# Fitting a minibinder to a Bacillus DUF2314 protein

The starting design is a 74-residue minibinder that lays its fifth strand along a strand of the target, a DUF2314 domain-containing protein from Bacillus, and rests its second helix against nearby loops. All structures and binding outcomes here are computer predictions, not measurements.

Target sequence: MTWYLDNVYELNKEAPYTFYLPSSEVLEKLKVGDLVKLIFVSKNEEEDGFNGERMWVEIIERNEKKFVGELSNEPYRLDLKIGDKISFGMENICGARRSRVSNAGA

Starting design: MKYLEVNGYIFAVYREDGKVIIEPADEKLLKKINGDGKRIIPADASYKEIIKEIYKLYRKNGLSKRILDAEWLD

Co-folded model of the target and the binder:
Amino acid sequence: MTWYLDNVYELNKEAPYTFYLPSSEVLEKLKVGDLVKLIFVSKNEEEDGFNGERMWVEIIERNEKKFVGELSNEPYRLDLKIGDKISFGMENICGARRSRVSNAGA
Amino acid sequence: MKYLEVNGYIFAVYREDGKVIIEPADEKLLKKINGDGKRIIPADASYKEIIKEIYKLYRKNGLSKRILDAEWLD
């Protein structure tokens, strides 16, 4: 495993005026089909000027505060691809986006 | 022509005459850089190469950030 997900509660604690969390109401309403933004941090330093990537993940499963999603962004350098399964928790979510299509299959 | 947002600034990205053109589409960015910010790279350039070129522009102009936040705009 060459990467890990950052903890957004710690980031908010370090920069409370510039790094915001999604509201508890937004987090409570997250469901299959919604997008969440996660911060993927590389364990290896690189010369390109950044060591992490904010990427969208589509929720495919939720069990209370634990989620499974599918990567929706093409990563810059992480050993991941669109469609890869990502397990994450509430502490990893830095943003959320509702699907533009509210009814799948209709 | 596609638009790519990288760490808050928007670029037009398109192919022309066997090349990929990367061009600021953001007036706020143009005020912070020298020149027009236009980058021209080979036609077979990947997403990774496009991001790398944009970050070169950022580094030269003091705009780079530790976390990449990039998204193709629909």

On the binder's helix, Tyr47, Lys48, Ile51 and Tyr55 cover a patch formed by the target's Phe50, Glu74 and Tyr76, while Arg59 hydrogen-bonds to the backbone of target Asp48. Binder Arg66 and Leu68 pair backbone to backbone with target Asn51, Gly52 and Arg54, and Ile67 packs alongside. Further on, the binder's Asp69 and Glu71 form salt bridges with target Lys37 and Arg97, respectively.

## The helix and strand faces

What does K48Y/I67A do to the starting design?

It is disfavored by the calculation. Binder Lys48 originally leans on target Tyr76, and Ile67 on target Ile39 and Gly52 through Arg54. The variant has no reliable placement, perhaps because alanine is too small to supply that packing.

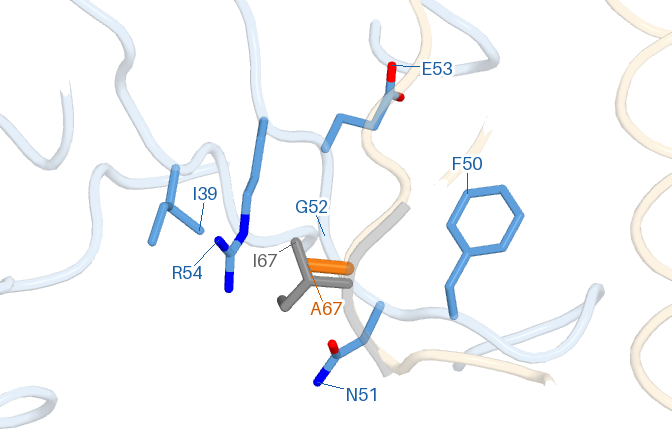
Binder mutation I67A near target Ile39 and Gly52 to Arg54, with the old side chain gray, the new one orange and target residues blue. These views use one predicted model apiece and draw its polar contacts as dashes; some don't hold up in repeat predictions, and the text doesn't count them.

How does Y47R/Y55E/D69F/E71S fare?

The calculation strongly disfavors it. The binder gives up the rings that touch target Glu74 and Phe50, along with the acids paired with target Lys37 and Arg97. No convincing complex emerges, plausibly because packing and charge complementarity go together.

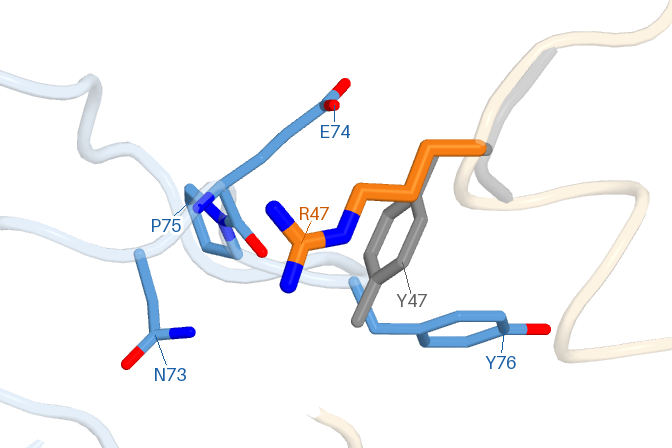
Y47R near target Glu74 and Tyr76, with the variant overlaid on the earlier pose.

What about I67V/A70E?

This pair is disfavored, and its docking is uncertain. Valine shortens the binder's well-packed Ile67, while glutamate adds charge where Ala70 only grazes target Asn73. Either mutation could be responsible.

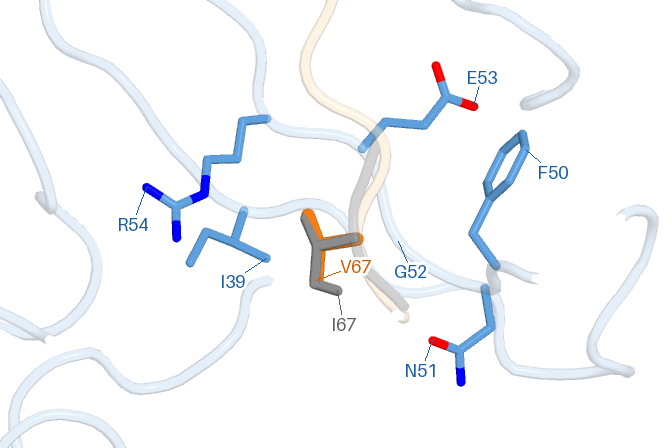
I67V beside target Ile39, Glu53 and Arg54.

Where does I33V/Y55R/R66K/I67T land?

It is heavily disfavored, with no dependable pose. Binder Ile33 has no lasting target contact, but Tyr55 touches target Phe50, Arg66 pairs with target Asn51, and Ile67 packs against the target strand. A smaller, polar threonine may suit that packing poorly. The starting design remains the current lead.

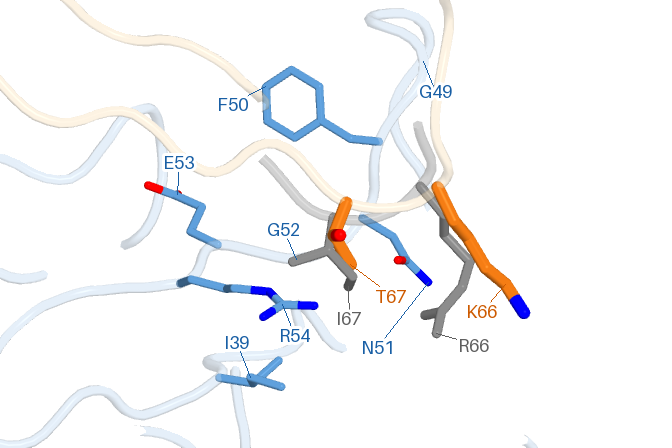
I67T and R66K near target Ile39 and Asn51 to Arg54, with the variant overlaid on the earlier pose.

## Helix 2 and the adjoining loop

What happens with K28E/Y55R?

The calculation strongly favors it, making it the current lead. Binder position 28 makes no steady contact before or after. Arg55 keeps the tyrosine's packing on target Phe50, extends it to Tyr76 and forms a salt bridge with target Glu46, although binder Arg59 loses its bond to the target's Asp48 backbone. Arginine probably suits this spot because it can lie against rings while its positive tip reaches an acidic loop.

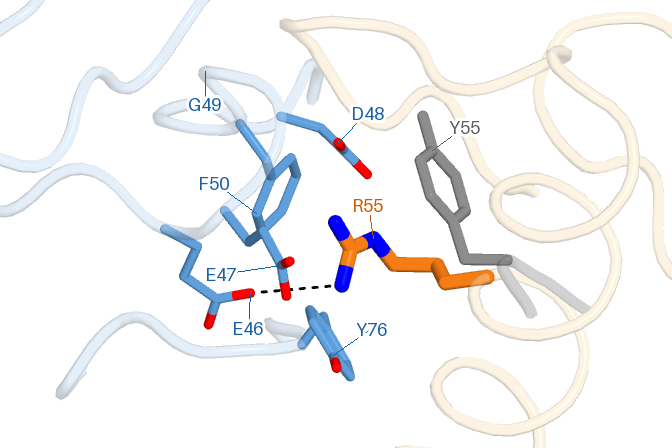
Y55R among target Glu46, Asp48, Phe50 and Tyr76.

How does the current lead take I51L/S64F/D69N/E71I?

The result is strongly disfavored. Binder Ile51 loses its packing on target Tyr76, and Ser64 its hydrogen bond to target Asp48. The neutral replacements for Asp69 and Glu71 cannot form salt bridges. The binder shifts to another pose, where none of the new residues holds a steady contact.

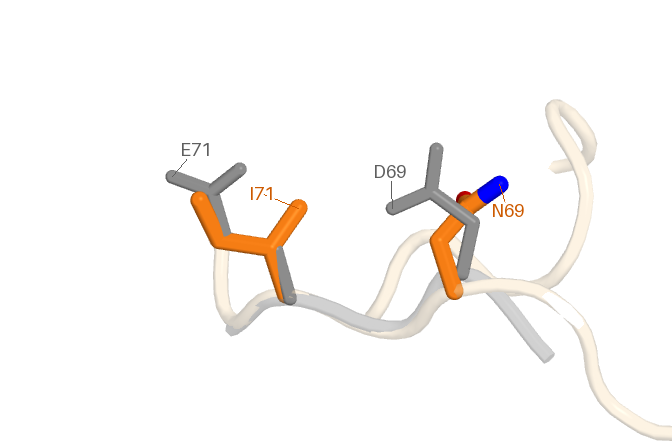
E71I and D69N, with the old binder overlaid on the new pose and no target residue near enough to draw.

What comes of S64L/R66K?

It is disfavored by the calculation. In the current lead, binder Ser64 bonds to target Asp48, while Arg66 forms a salt bridge with target Asp6 and hydrogen bonds with Asn51 and Gly52. The variant docks differently, and neither replacement stays in touch with the target.

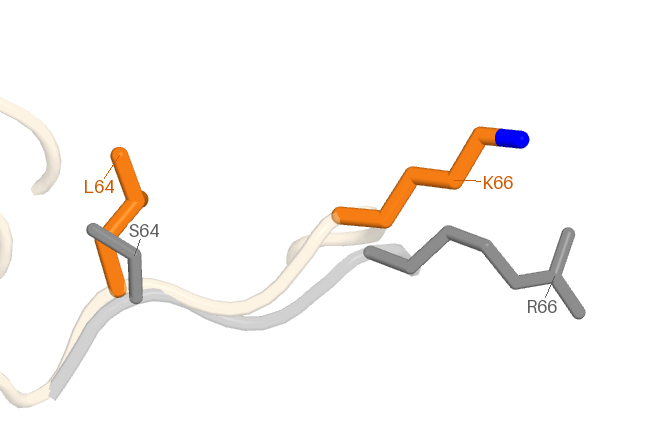
R66K and S64L, with the old binder overlaid on the new pose and no target residue within drawing range.

And Y58F/S64L?

This round is favored and supplies the new current lead. Binder position 58 stays off the interface, and Leu64 merely brushes target Asp48, giving up serine's hydrogen bond. Binder Arg55 trades its bridge to target Glu46 for a bond to the Asp48 backbone, and Ile67 gains packing on target Asn51. Binder Arg66 loses its Asp6 bridge and a hydrogen bond to Asn51. These exchanges do not clearly explain the gain.

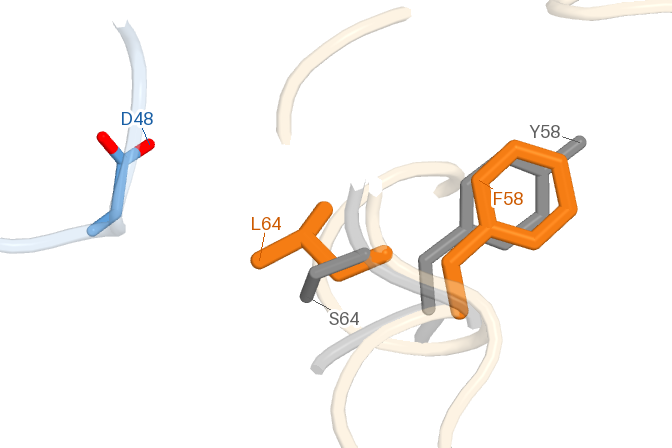
S64L and Y58F, with target Asp48.

## The acidic end of the strand

What is the effect of Y47N/E71M?

The calculation strongly disfavors it and cannot settle on a placement. The binder loses the ring resting on target Glu74 and the carboxylate linking target Trp56 and Arg97. Methionine has a similar reach to glutamate but no charge, a likely handicap beside arginine.

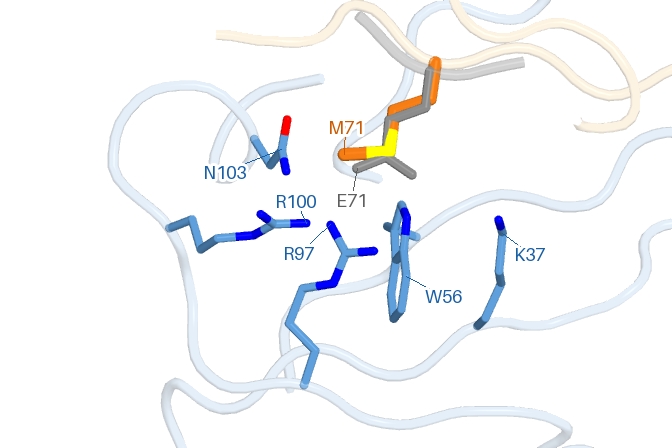
E71M near target Trp56 and Arg97, with the variant overlaid on the earlier pose.

How does K52R/E71D compare?

It is disfavored. Binder Asp71 preserves the links to target Trp56 and Arg97, and Arg52 skims target Tyr76 as lysine does. Binder Arg55 loses its bond to the target's Asp48 backbone, but Arg59 gains a salt bridge with that residue. The contacts offer no clear cause.

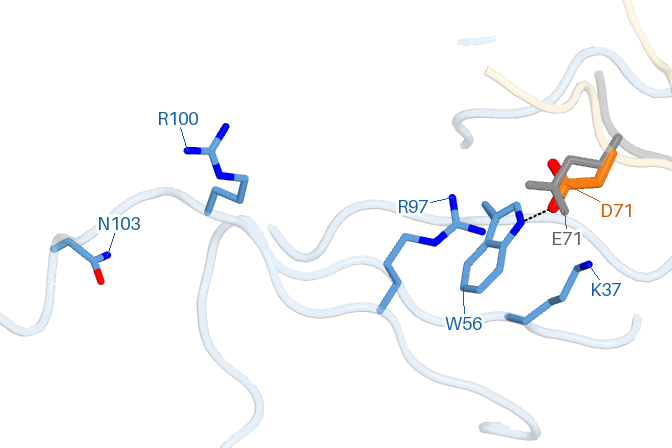
E71D beside target Trp56 and Arg97.

## Facing the target's Asp48 loop

What follows from A45G/K52R/R55Y/A70V?

The calculation disfavors this set. Binder Gly45 is away from the target, and Arg52 and Val70 touch it only lightly. Tyr55 packs against target Gly49 and Phe50 but lacks arginine's bonds to Asp48 and contact with Tyr76. Binder Glu71 also loses its bond to target Trp56. The missing charge pair at position 55 may contribute.

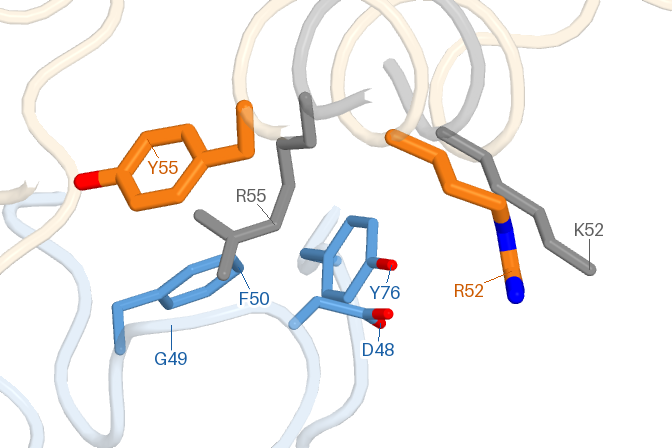
R55Y and K52R near target Asp48, Phe50 and Tyr76.

How is K48M/R66K received?

It is strongly disfavored, with no trustworthy pose. In the current lead, binder Lys48 lies on target Tyr76, and Arg66 combines backbone pairing with a salt bridge to target Glu45. Both mutations remove or reshape a positive side chain, and their effects cannot be separated.

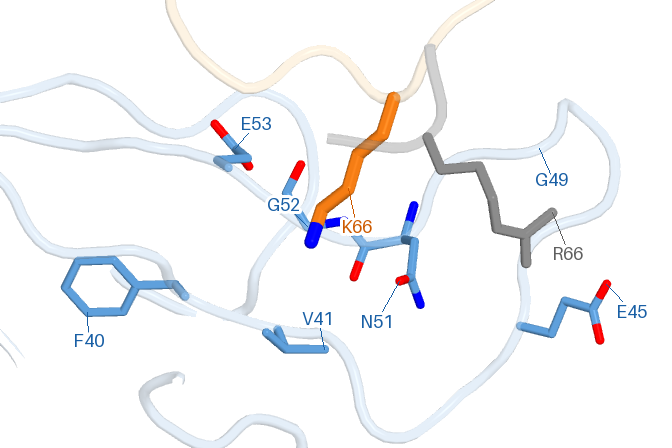
R66K near target Glu45, Asn51 and Gly52, with the variant overlaid on the earlier pose.

What about E23T/I41L/D44E/R66K?

Favored by the calculation, it becomes the current lead. The first three positions have no steady target contact. Binder Lys66 drops the Glu45 bridge but keeps the backbone pairing with target Asn51 and Gly52. Meanwhile, binder Lys52 settles onto target Tyr76 and Arg59 bridges to target Asp48, which may account for the gain. R66K also appears in disfavored rounds, so its effect seems to depend on the accompanying mutations.

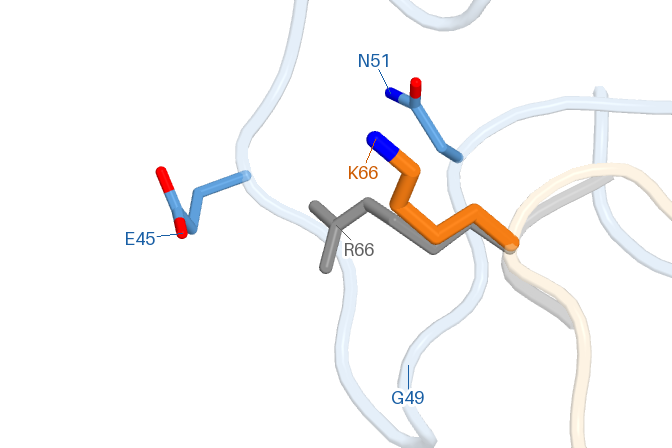
R66K with target Glu45, Gly49 and Asn51.

Where does I51T/R55L/L64F/I67P stand?

It is heavily disfavored, and no reliable complex forms. Threonine shrinks the binder side chain touching target Tyr76, leucine cannot reproduce Arg55's bonds to target Asp48, and phenylalanine enlarges a marginal contact. Proline, lacking a backbone NH and restricting the chain's shape, may also distort the binder's pairing strand.

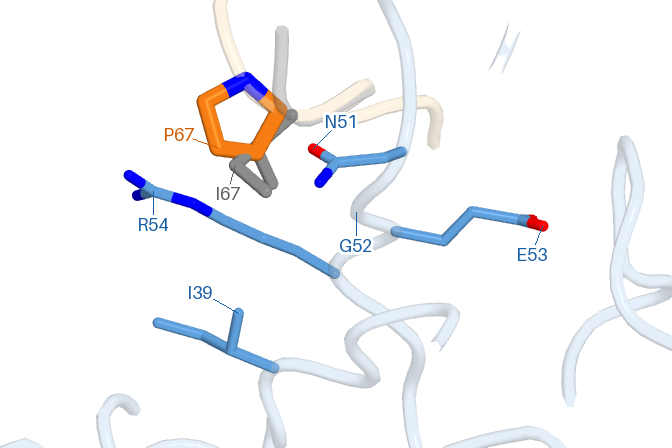
I67P beside target Asn51, Gly52 and Glu53.

What does K32L/R55Y do?

The calculation strongly disfavors it. Binder position 32 stays clear of the target. Tyr55 again packs on target Gly49 and Phe50 without engaging Asp48 or Tyr76, and the binder's Lys52 and Arg59 contacts disappear too. This strengthens the inference that arginine helps tie the helix to the acidic loop.

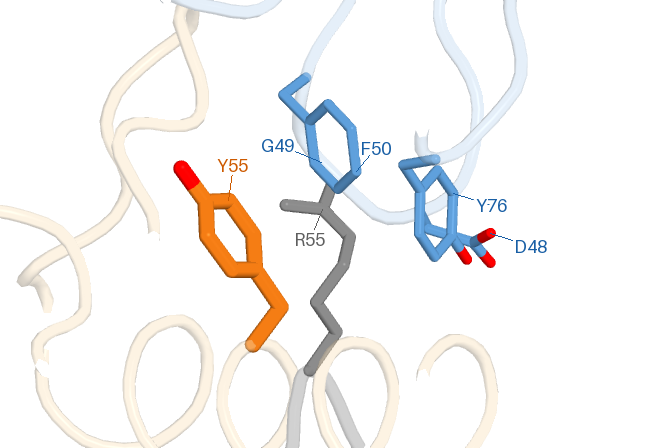
R55Y near target Asp48, Gly49, Phe50 and Tyr76.

## Along the paired strands

How does I51L/K52I/I67E/D69N turn out?

It is strongly disfavored. The binder moves, losing the packing of positions 51 and 52 on target Tyr76, that of position 67 on the target strand, and the bridge from position 69 to target Lys37. Glutamate may fit badly at position 67, beside the target's own Glu53.

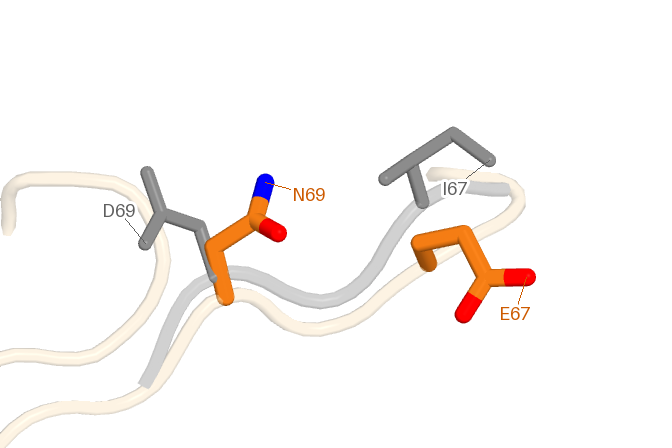
I67E and D69N, with the old binder overlaid on the new pose and no target residue close enough to show.

What happens with K52R/K66Y/L68H/E71D?

The calculation strongly disfavors these mutations and leaves the pose unresolved. Binder Lys66 and Leu68 provide the backbone pairing, and Leu68 also packs on target Glu53 and Tyr76. K52R/E71D retains a pose in an earlier lead, so suspicion falls on the new rings, particularly polar histidine replacing leucine.

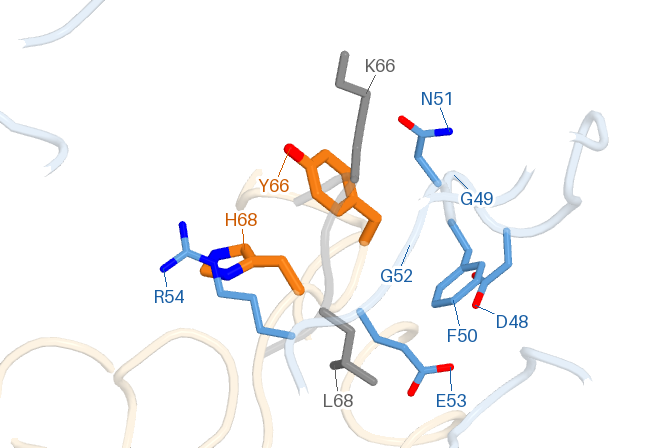
L68H and K66Y along target Asn51 to Arg54, with the variant overlaid on the earlier pose.

And L64V/K65R/K66R/E71S?

This variant is heavily disfavored. Binder Val64 packs on target Asp48, Arg65 grazes target Phe50, and Arg66 adds contact with target Asn51. Ser71, however, only skims target Trp56 and Asn73, forfeiting glutamate's hydrogen bond and its bridge to target Arg97. That loss probably outweighs the gains.

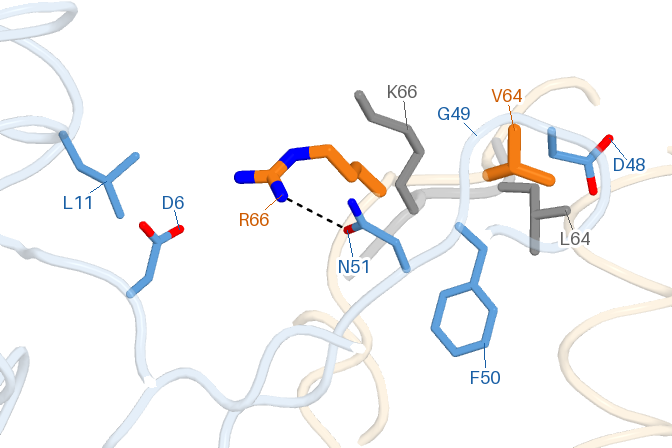
K66R and L64V near target Asp48, Phe50 and Asn51.

How does R55H/L64V/I67V/D69P fare?

It too is strongly disfavored, with no credible placement. The binder's shorter, mostly neutral His55 is a poor partner for target Asp48, and both valines trim side chains. Pro69 removes the acid facing target Lys37 and may bend the strand.

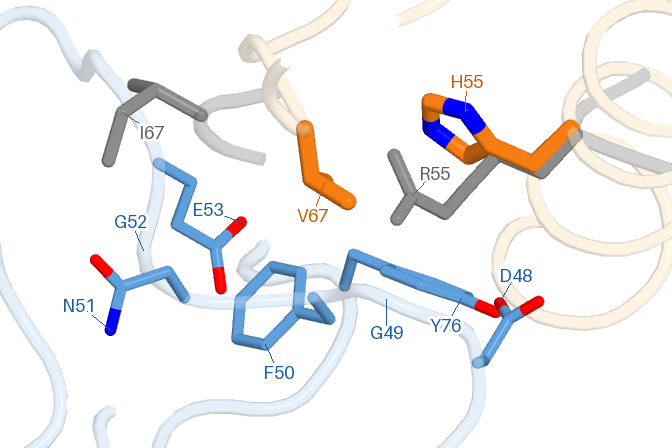
I67V and R55H near target Asp48, Phe50 and Glu53, with the variant overlaid on the earlier pose.

## What the target asks of a binder

The best design carries forward K28E/Y55R, Y58F/S64L and E23T/I41L/D44E/R66K. It is strongly favored over the start, with a confidently predicted interface.

Final design: MKYLEVNGYIFAVYREDGKVIITPADEELLKKINGDGKRILPAEASYKEIIKEIRKLFRKNGLLKKILDAEWLD

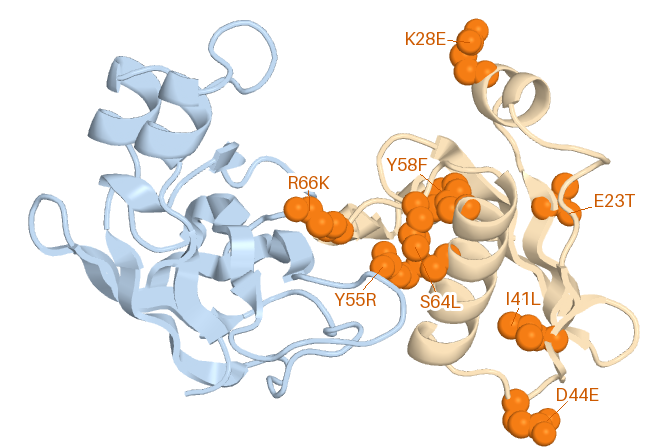
The final complex, with the target pale blue, the binder pale orange and side chains that differ from the start shown as orange spheres.

No mutation is tested alone, so individual preferences are inferred. The predictions favor a binder whose positions 66 and 68 pair with the target backbone, with hydrophobic Ile67 and Leu68 packed alongside. They favor acids at binder positions 69 and 71, facing target Lys37 and Arg97, with Glu71 also bonding to target Trp56.

On the binder's helix, they favor Arg55, which touches target Phe50 and Tyr76 and joins Arg59 in engaging target Asp48. Binder Tyr47 rests on target Glu74, while Ile51 and the long chains of Lys48 and Lys52 cover target Tyr76.

The predictions argue against neutralizing the strand's acids, putting proline in that strand, making position 67 smaller or polar, or giving up Arg55. Binder positions 64 and 66 can tolerate other side chains, depending on the surrounding sequence.